Designing a minibinder against a lipocalin-like domain-containing protein

The target is a lipocalin-like domain-containing protein from Marinospirillum.

Target sequence: MHPKPFLAGAALLLLGTLSSNLHADAGQITGTWQCQQRLHPDPQVIVQLDYEHQFSPNRQFNLGGSLQAEFAGNQLLYRFRGDGDWSIENGHLLIETRNSEFRPDNATAQQFHDLGILKADQFNNAQSSDRFEILQLTNRDLHLKHTRENFITRCKRG

Starting binder sequence: MSKIVEGIKLKFKVKEEEVPEEKAEEIIKETKKELEEEIEKAKDDDSKGKVGVMKNKDKKGNTVYILFRPLNGGKDIEAYRVVVKKKK

Structure prediction before any mutation:
């Protein structure tokens, strides 16, 4: 006899609430995302980043990709990677980078490095804490705004 | 990731000069020397580096020289753009 099916119903409501709170953001973020971001450090300069960002269920992330820019009609290419921890707090994505690498990927970028510009030692094994506002999160799209630097990155699952 | 984005915020202090072709070599040489002197005068190690020189063409076909040096630990660039104008 189940004279208390109402208690079972109440438990189901509580589980639904907890599931909604726990899986609304984190469950949808987990996986692999192809991210793009454009920066304008000067009105005549456009910097394009293209990278893969992997979010693991164990709160670890990995990313890697390329940076392309033009300087004086010459293409600058760099490659970068990073890893660390991620979490979600109050609708924000928190990224704690533990390891990072940044290196020239063509002759022009190597010339920059050799002249003392964008040297790898500024970025290698650098640690950082980043907070992103989640502007959009669906099964296919993840749009983030860095709360301090105000840059936007746009990612698609895959 | 923000460390890379912060480091690639390359701020340019760009100065541009149009020069006649016959004066281009002299002006490029003088500009390079001035930038080398500014590097020697820099008081912090982050401004130390070398003068770079690049050559390209603009959309009108003029030869353009870019002379540049690192600033602010290599996060910024001071650049002089020398546009070589042909007479006629």
């Amino acid at each position: 006899m189940h004279p208390k099916p109402f208690l079972a119903g109440a438990a189901l409501l509580l589980l639904g609430t907890l599931s909604s709170n726990l899986h609304a953001d984190a469950g949808q973020i987990t996986g692999t995302w192809q991210c793009q971001q454009r920066l304008h450090p000067d009105p005549q300069v456009i910097v394009q980043l293209d990278y893969e960002h992997q979010f693991s269920p164990n709160r670890q992330f990995n990313l890697g990709g390329s940076l392309q820019a033009e300087f004086a009609g010459n293409q600058l290419l760099y490659r970068f990677r990073g890893d660390g921890d991620w979490s979600i707090e109050n609708g924000h994505l928190l990224i704690e980078t533990r390891n990072s690498e940044f290196r020239p990927d063509n002759a022009t970028a190597q010339q920059f490095h050799d002249l003392g510009i964008l040297k790898a030692d500024q970025f290698n094994n650098a640690q950082s804490s980043d907070r992103f506002e989640i502007l959009q999160l669906t099964n296919r799209d993840l749009h983030l705004k860095h709360t301090r630097e105000n840059f936007i990155t746009r990612c698609k699952r895959g | 990731m923000s460390k890379i984005v912060e480091g690639i915020k390359l701020k340019f202090k760009v100065k541009e000069e149009e020069v006649p072709e016959e004066k281009a070599e002299e002006i490029i040489k003088e500009t390079k020397k001035e930038l080398e002197e500014e590097i020697e005068k820099a008081k912090d190690d982050d401004s130390k580096g070398k003068v770079g020189v690049m050559k390209n063409k603009d959309k009108k076909g003029n030869t353009v020289y870019i002379l540049f040096r690192p600033l602010n630990g290599g996060k910024d660039i001071e650049a002089y753009r020398v546009v070589v104008k042909k007479k006629k």

Nothing here was measured at the bench: every structure, and every effect of a substitution, is what a structure prediction model computes.

Q: The starting binder is the parent sequence for the first round, which makes two substitutions in the binder's first helix, Ile4Phe and Glu6Asp. Do they help?

A: No, the pair ranks worse, and the parent sequence stays as it is. In the parent, the binder's Ile4 sits against the target's Phe80 and Phe102, while Glu6 forms a salt bridge with the target's Arg148. The variant's pose is uncertain, so its new contacts cannot be read. Asp keeps the charge on a shorter side chain, which probably reaches Arg148 less easily.

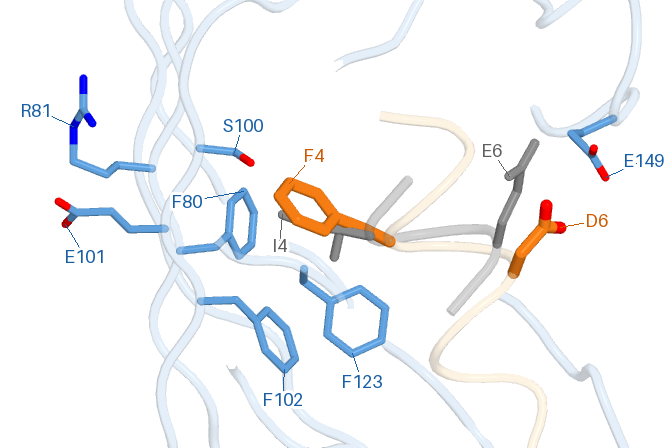
Close-up of Ile4Phe and Glu6Asp, with the old side chains gray, the new ones orange, and the target's Phe80, Arg81, Ser100, Glu101, Phe102, Phe123 and Glu149 blue. Throughout, dashed lines are the polar contacts of just the one model drawn; only those that persist from model to model count as bonds in the text.

Q: The next round pairs Glu6Leu, in the first helix, with Ile77Val, in the binder's last strand. What is the expected effect?

A: This pair is expected to reduce affinity, so it is not carried forward. Glu6 has the target's Arg148 as its salt-bridge partner, though the target's Glu149, of like charge, is also close. Ile77 lies against the target's Phe71, Phe112 and Ile117. Leu has no charge to offer Arg148, a likely part of the loss, but the two changes were not separated and the new pose is unclear.

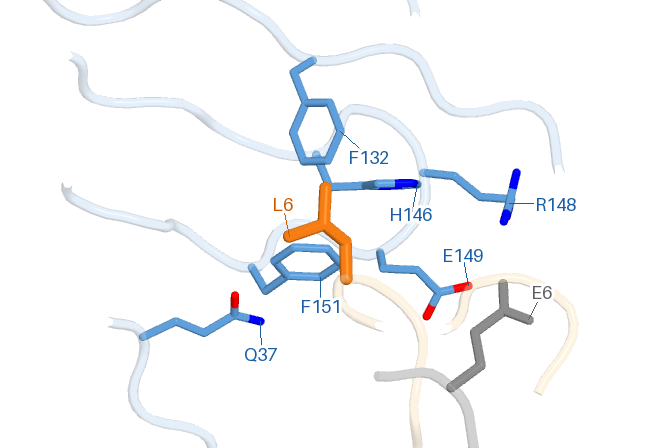
Close-up of Glu6Leu laid onto the earlier design's pose, with the target's Gln37, Phe132, His146, Arg148, Glu149 and Phe151.

Q: Now Lys9Ile, in the loop after the first helix, is combined with Phe68Met in the third strand. Helpful or harmful?

A: It is predicted to be harmful, and by a large margin; the parent sequence is kept. Lys9 makes a salt bridge with the target's Glu149, and Phe68 nestles among the target's Phe71, Phe112, Leu115 and Ile117. Ile cannot replace Lys9's charge, and Met has no aromatic ring. Which loss matters more cannot be told from this pair, whose new contacts are not resolved.

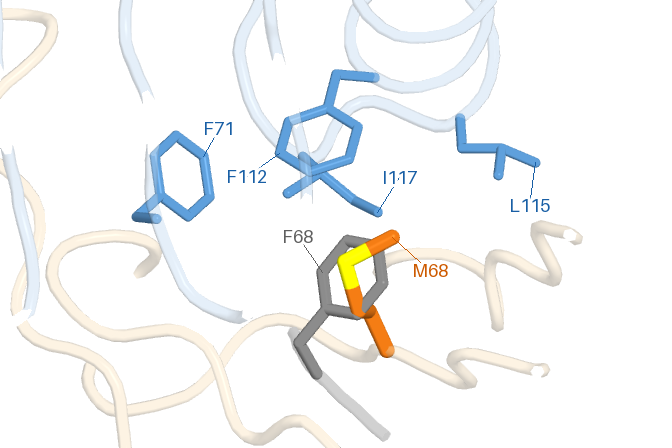
Close-up of Phe68Met, with the target's Phe71, Phe112, Leu115 and Ile117.

Q: What happens when Leu10Asn, in the same loop, is joined by Phe12Leu at the start of the first strand?

A: The double variant ranks worse and is dropped. In the parent sequence Leu10 touches the target's Leu118, and Phe12 rests against Asp42, Val45 and Phe71 of the target. Asn is polar, so it is probably a poorer neighbor for Leu118. The model gives no dependable picture of the variant, and the share owed to Phe12Leu is unknown.

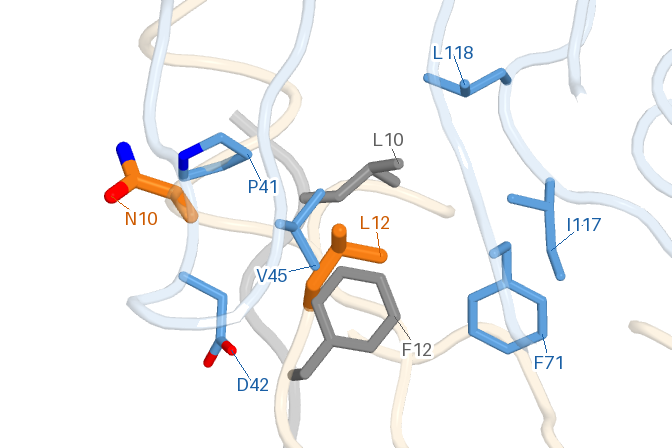
Close-up of Phe12Leu and Leu10Asn laid onto the earlier design's pose, with the target's Pro41, Asp42, Val45, Phe71, Ile117 and Leu118.

Q: Leu10Asn returns, this time with Gly73Asn in the loop after the third strand. Does the new partner change the result?

A: It does not: the pair still ranks worse, and the parent sequence remains. Gly73 uses its backbone to hydrogen-bond the target's Gln122, and Leu10 again loses its greasy side chain beside Leu118. The same mismatch of polarity at position 10 is a reasonable inference. Whether Asn73 keeps the backbone bond cannot be said, since the pose is not trustworthy.

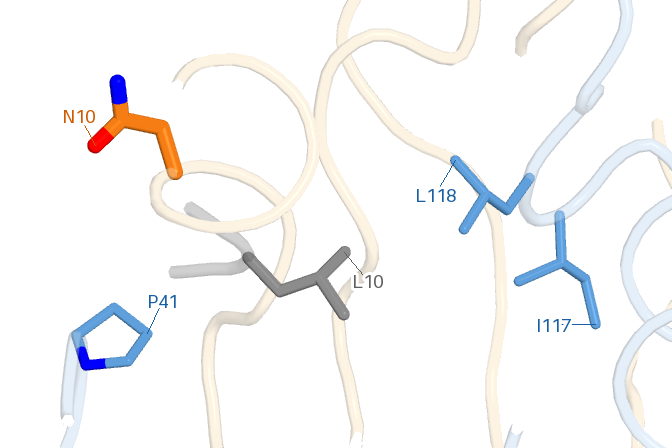
Close-up of Leu10Asn, with the target's Pro41, Ile117 and Leu118.

Q: Two strands change next, with Lys55Glu in the second and Ile77Tyr in the fourth. How does the variant compare with the parent?

A: It ranks worse, so neither substitution is kept. Lys55 only grazes the target's Asn74, whereas Ile77 is in firm contact with the target's Phe71, Phe112 and Ile117. Tyr is larger than Ile and carries a polar hydroxyl, which may suit that greasy setting poorly. This is tentative, because the variant's contacts are not defined and Lys55Glu also reverses a charge.

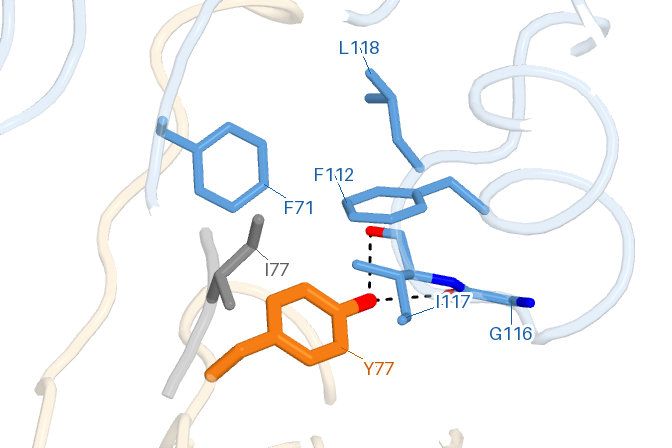
Close-up of Ile77Tyr, with the target's Phe71, Phe112, Gly116, Ile117 and Leu118.

Q: Leu10Asn is tried once more, beside Asn56Glu in the second strand. Is the combination harmless?

A: It is predicted to be harmful, and the parent sequence carries on unchanged. The side chain of Asn56 hydrogen-bonds the target's backbone at Ala72, and Leu10 lies by Leu118. Glu brings a negative charge where a neutral amide had been, a plausible source of trouble. With no reliable pose and two changes at once, the blame stays shared.

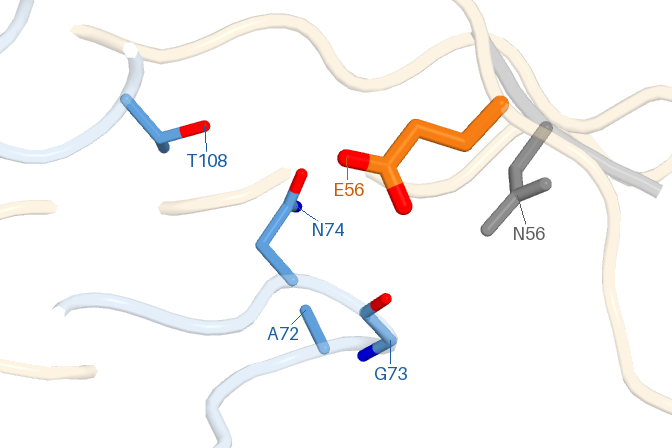
Close-up of Asn56Glu, with the target's Ala72, Gly73, Asn74 and Thr108.

Q: Met54Phe, in the second strand, now comes with Gly74Ala in the loop after the third. Does a larger aromatic side chain at 54 pay off here?

A: Not in this pairing, which ranks worse and is set aside. Met54 already contacts the target's Phe71 and Phe112, while Gly74 shares a backbone-to-backbone hydrogen bond with the target's Leu118. Ala adds a side chain where Gly has none, and that may crowd the close approach. The fate of either contact is left unsettled by the model.

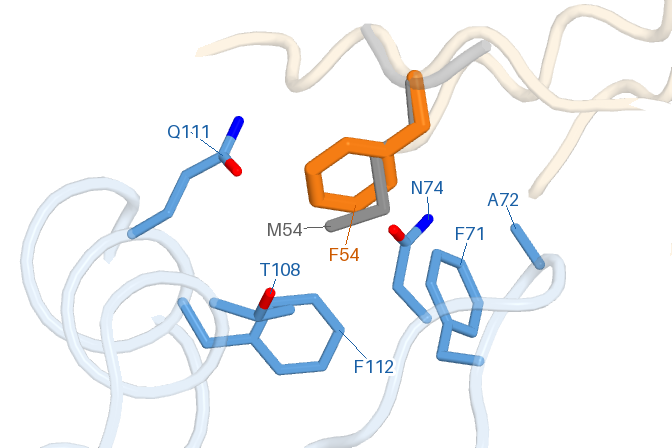
Close-up of Met54Phe laid onto the earlier design's pose, with the target's Phe71, Ala72, Asn74, Thr108, Gln111 and Phe112.

Q: What of two quieter positions, Gly7Ala at the end of the first helix and Lys11Gln at the start of the first strand?

A: Even these are expected to reduce affinity together, so the parent sequence stands. Gly7 has only slight contact with the target's Leu118 and Phe123, and Lys11 has no lasting one. The parent's contacts therefore do not explain the result, and the variant's pose is too uncertain to help.

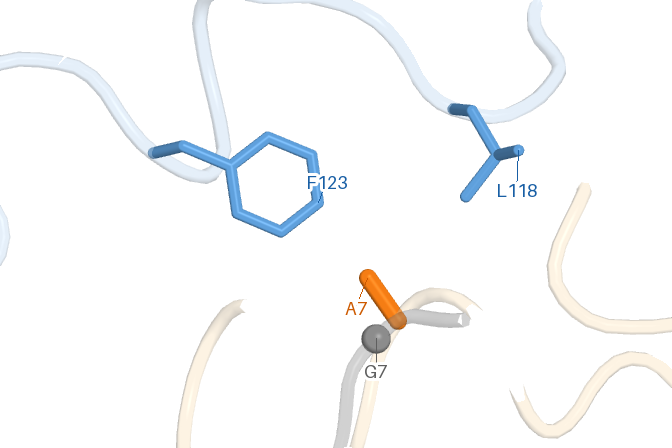
Close-up of Gly7Ala, with the target's Leu118 and Phe123.

Q: Val5Ile, in the first helix, is next, together with a second trial of Lys9Ile. Where does the pair rank?

A: It ranks worse than the parent sequence, which is retained. Val5 touches the target's Leu39 and Phe151, and Lys9 holds its salt bridge to Glu149. Losing that charge is the simplest explanation, and it agrees with the earlier round containing Lys9Ile. Val5Ile could contribute too, but no clear pose shows how.

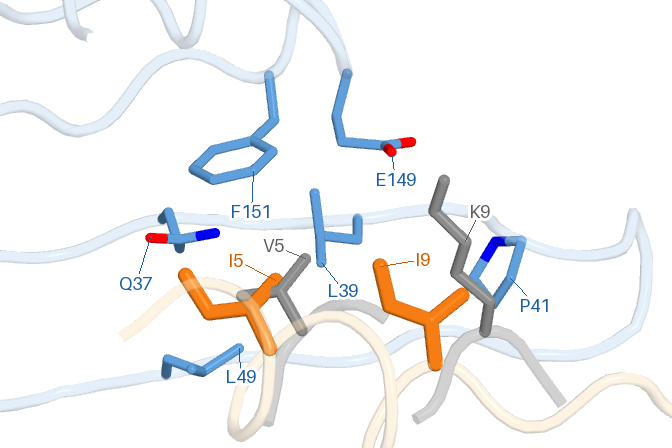
Close-up of Val5Ile and Lys9Ile, with the target's Gln37, Leu39, Pro41, Leu49, Glu149 and Phe151.

Q: Can the first helix take Ile8Leu while the loop after the third strand takes Gly74Val?

A: The prediction says no: the pair ranks worse and goes no further. Ile8 sits among the target's Leu39, Leu67 and Phe102, and Gly74 keeps its backbone bond with Leu118. Val is bulkier than Gly, so crowding at 74 is again a possible cause. Ile8Leu preserves the greasy character at 8, but its own effect is hidden by the pairing and the unclear pose.

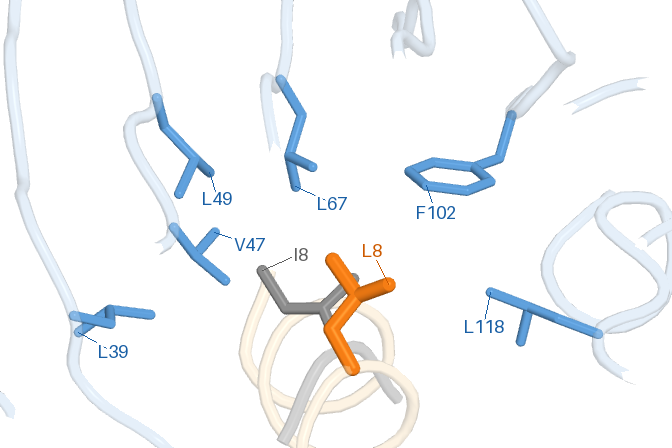
Close-up of Ile8Leu, with the target's Leu39, Val47, Leu49, Leu67, Phe102 and Leu118.

Q: The following round changes the binder's first residue, Met1Ile, and places a charge in the third strand, Ile66Lys. What follows?

A: The variant ranks worse, leaving the parent sequence in place. Met1 contacts the target's Tyr51, Leu63 and Phe80, and its backbone hydrogen-bonds Thr97. Ile66 rests on the target's Phe71 and Ala72, where a charged Lys is likely to be a poor match. Met1Ile was not tested apart from it, and the new contacts remain unknown.

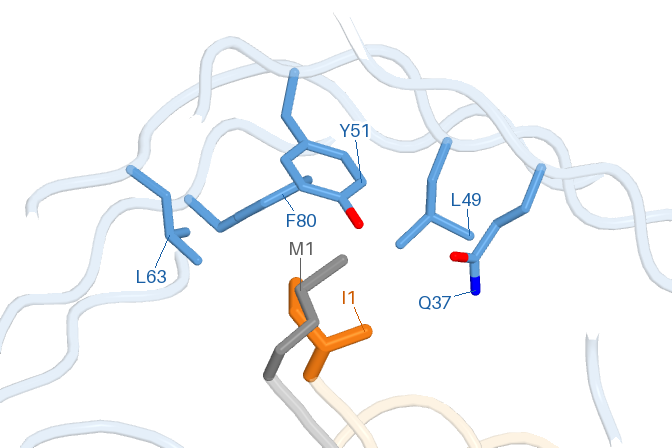
Close-up of Met1Ile, with the target's Gln37, Leu49, Tyr51, Leu63 and Phe80.

Q: Glu6Asp comes back, now with Asn56Ala in the second strand. Is the shorter acid tolerated this time?

A: Again the pair is predicted to be harmful, and it is discarded. Glu6 has its salt bridge with Arg148, and the Asn56 side chain bonds to the target's backbone at Ala72. Ala has no polar group with which to make that bond, a likely cost. How much Glu6Asp adds is open, as the model does not place the variant securely.

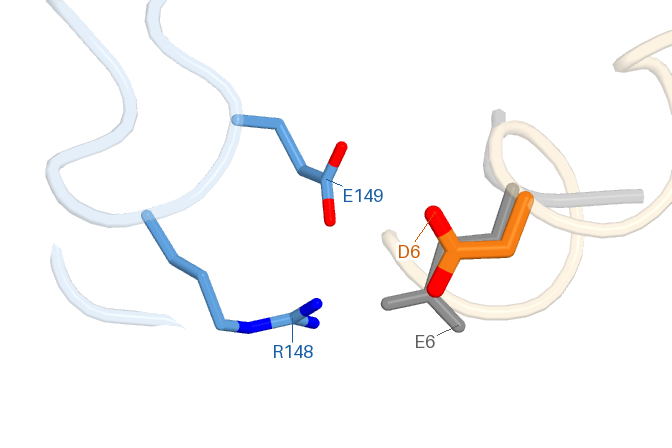
Close-up of Glu6Asp, with the target's Arg148 and Glu149.

Q: Two greasy side chains are trimmed together, Ile8Val in the first helix and Phe12Val in the first strand. Better or worse?

A: The pair ranks far better, and the design with Val8 and Val12 becomes the parent sequence. Val8 now meets the target's Val47 instead of Leu39, Leu67 and Phe102. Val12 gains a backbone hydrogen bond to the target's Asp42 and touches Asp42, Gln44 and Phe71, no longer Val45. Elsewhere, Leu10 reaches Ile117, Val14 reaches Gln44 and Asn56 hydrogen-bonds Asn74, while Lys50 loses a backbone bond with Leu115. These mixed contacts do not account for so large a gain, and neither substitution can claim it alone.

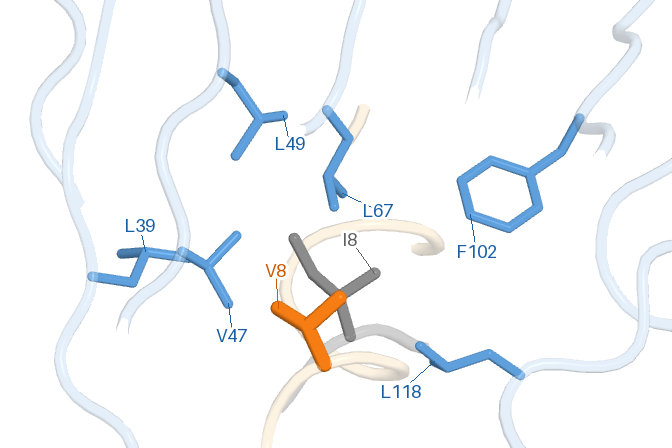
Close-up of Ile8Val, with the target's Leu39, Val47, Leu49, Leu67, Phe102 and Leu118.

Q: Starting from that new parent, Val12Arg and Lys55Val are made in the first and second strands. Does position 12 welcome a charge?

A: This variant ranks far worse, so Val12 and Lys55 stay. Arg12 lies against the target's Val45 and Phe71, and the backbone hydrogen bond to Asp42 is gone, as are the contacts with Asp42 and Gln44. Val14 also leaves Gln44, and Val55 loses even the faint touch on Asn74. A charged side chain probably sits uneasily against Val45 and Phe71, although Lys55Val was changed as well.

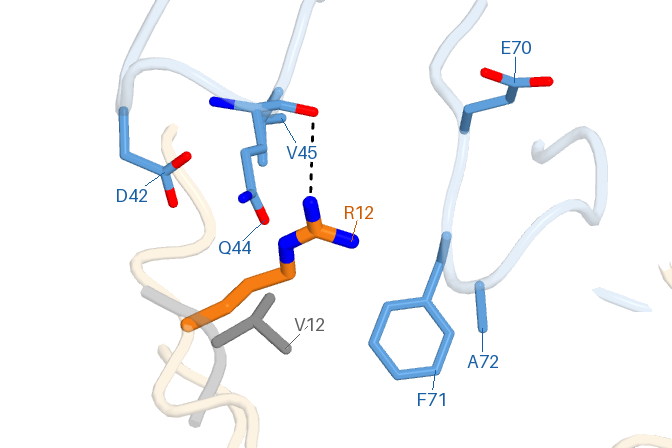
Close-up of Val12Arg, with the target's Asp42, Gln44, Val45, Glu70, Phe71 and Ala72.

Q: Lys3Leu, in the first helix, and Val53Tyr, in the second strand, are put into the same parent. What does the model expect?

A: They are expected to reduce affinity, and the parent sequence is unchanged. Leu3 keeps the contacts Lys3 had with the target's Ala126 and Ser128 and adds Phe123. Residue 53 keeps its backbone hydrogen bond to Gln111. The one recorded loss is between the binder's Ile66 and the target's Phe71, which is too little to explain the ranking with confidence.

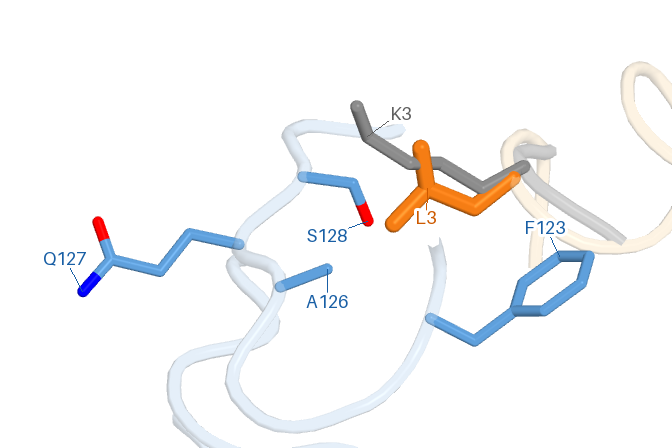
Close-up of Lys3Leu, with the target's Phe123, Ala126, Gln127 and Ser128.

Q: Position 3 is revisited with Lys3Tyr, and Val5Glu is added one turn or less along the same helix. Does this pair do any better?

A: Yes, it is predicted to be helpful: it ranks better and becomes the parent sequence. Tyr3 meets the target's Thr97, Ser100 and Ala126, giving up Ser128. Glu5 keeps Leu39 and Phe151 and gains a hydrogen bond to Gln37, a polar partner that Val5's side chain could not use. Met1 exchanges Phe151 for Leu63, Ser2 hydrogen-bonds Arg148, Ser47 touches Leu115, and Ile4 loses Phe102. The benefit belongs to the pair, since neither was tried alone.

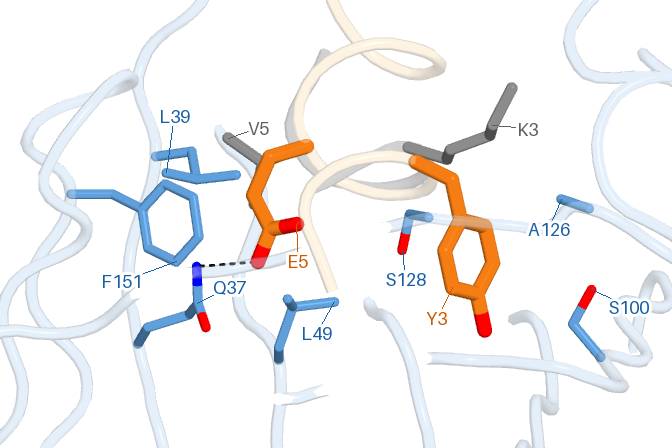
Close-up of Lys3Tyr and Val5Glu, with the target's Gln37, Leu39, Leu49, Ser100, Ala126, Ser128 and Phe151.

Q: Finally, Glu5Val undoes one of those changes, while Phe68Tyr adds a hydroxyl in the third strand. What is the verdict?

A: The variant ranks far worse, and the parent sequence is kept. Glu5 bonds to Gln37, which Val cannot do through its side chain. Phe68 touches the target's Phe71, Gln111, Phe112, Leu115 and Ile117, a mostly greasy group where an added hydroxyl may be unwelcome. The pose is not settled, so the large loss cannot be divided between the two.

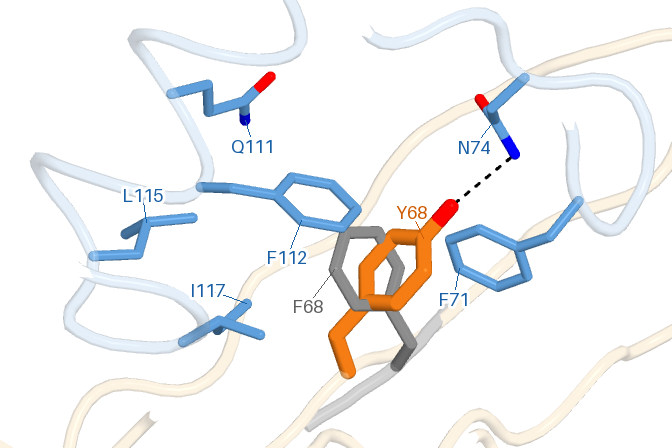
Close-up of Phe68Tyr, with the target's Phe71, Asn74, Gln111, Phe112, Leu115 and Ile117.

The best-ranked design is therefore the last parent sequence, which carries Lys3Tyr, Val5Glu, Ile8Val and Phe12Val and ranks far better than the starting binder.

Best design sequence: MSYIEEGVKLKVKVKEEEVPEEKAEEIIKETKKELEEEIEKAKDDDSKGKVGVMKNKDKKGNTVYILFRPLNGGKDIEAYRVVVKKKK

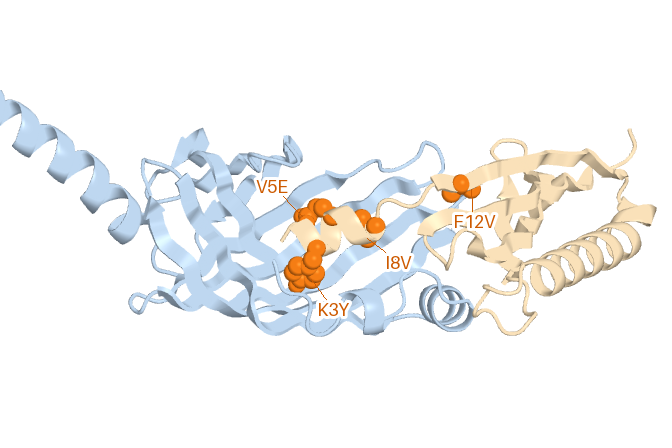
The whole final complex, with the target pale blue, the binder pale orange, and the side chains that differ from the start shown as orange spheres.

What does this target want from a binder? The predictions favor a greasy patch on the binder's strands, with Met54, Ile66, Phe68, Pro70 and Ile77 facing the target's Phe71, Phe112 and Ile117. Phe68 looks best left as Phe, since both rounds that altered it rank far worse, and Ile77 did no better when made smaller or larger. Leu10 should stay greasy: Asn there ranks worse with three different partners. Met1 and Ile4 supply greasy contacts near the target's Phe80.

Around this patch, polar side chains need matching partners. Glu6 suits Arg148, Lys9 suits Glu149, Glu5 suits Gln37, and Asn56 suits the backbone at Ala72. Tyr is favored at position 3, and Val at positions 8 and 12, though each of these gains arrived in a pair.

The things to avoid are a charge at position 12 or 66, the loss of charge at 6 or 9, and probably added side chains at Gly73 and Gly74. Every round changed two residues, so these are leanings rather than rules, and whether any of the designs truly binds is still unknown.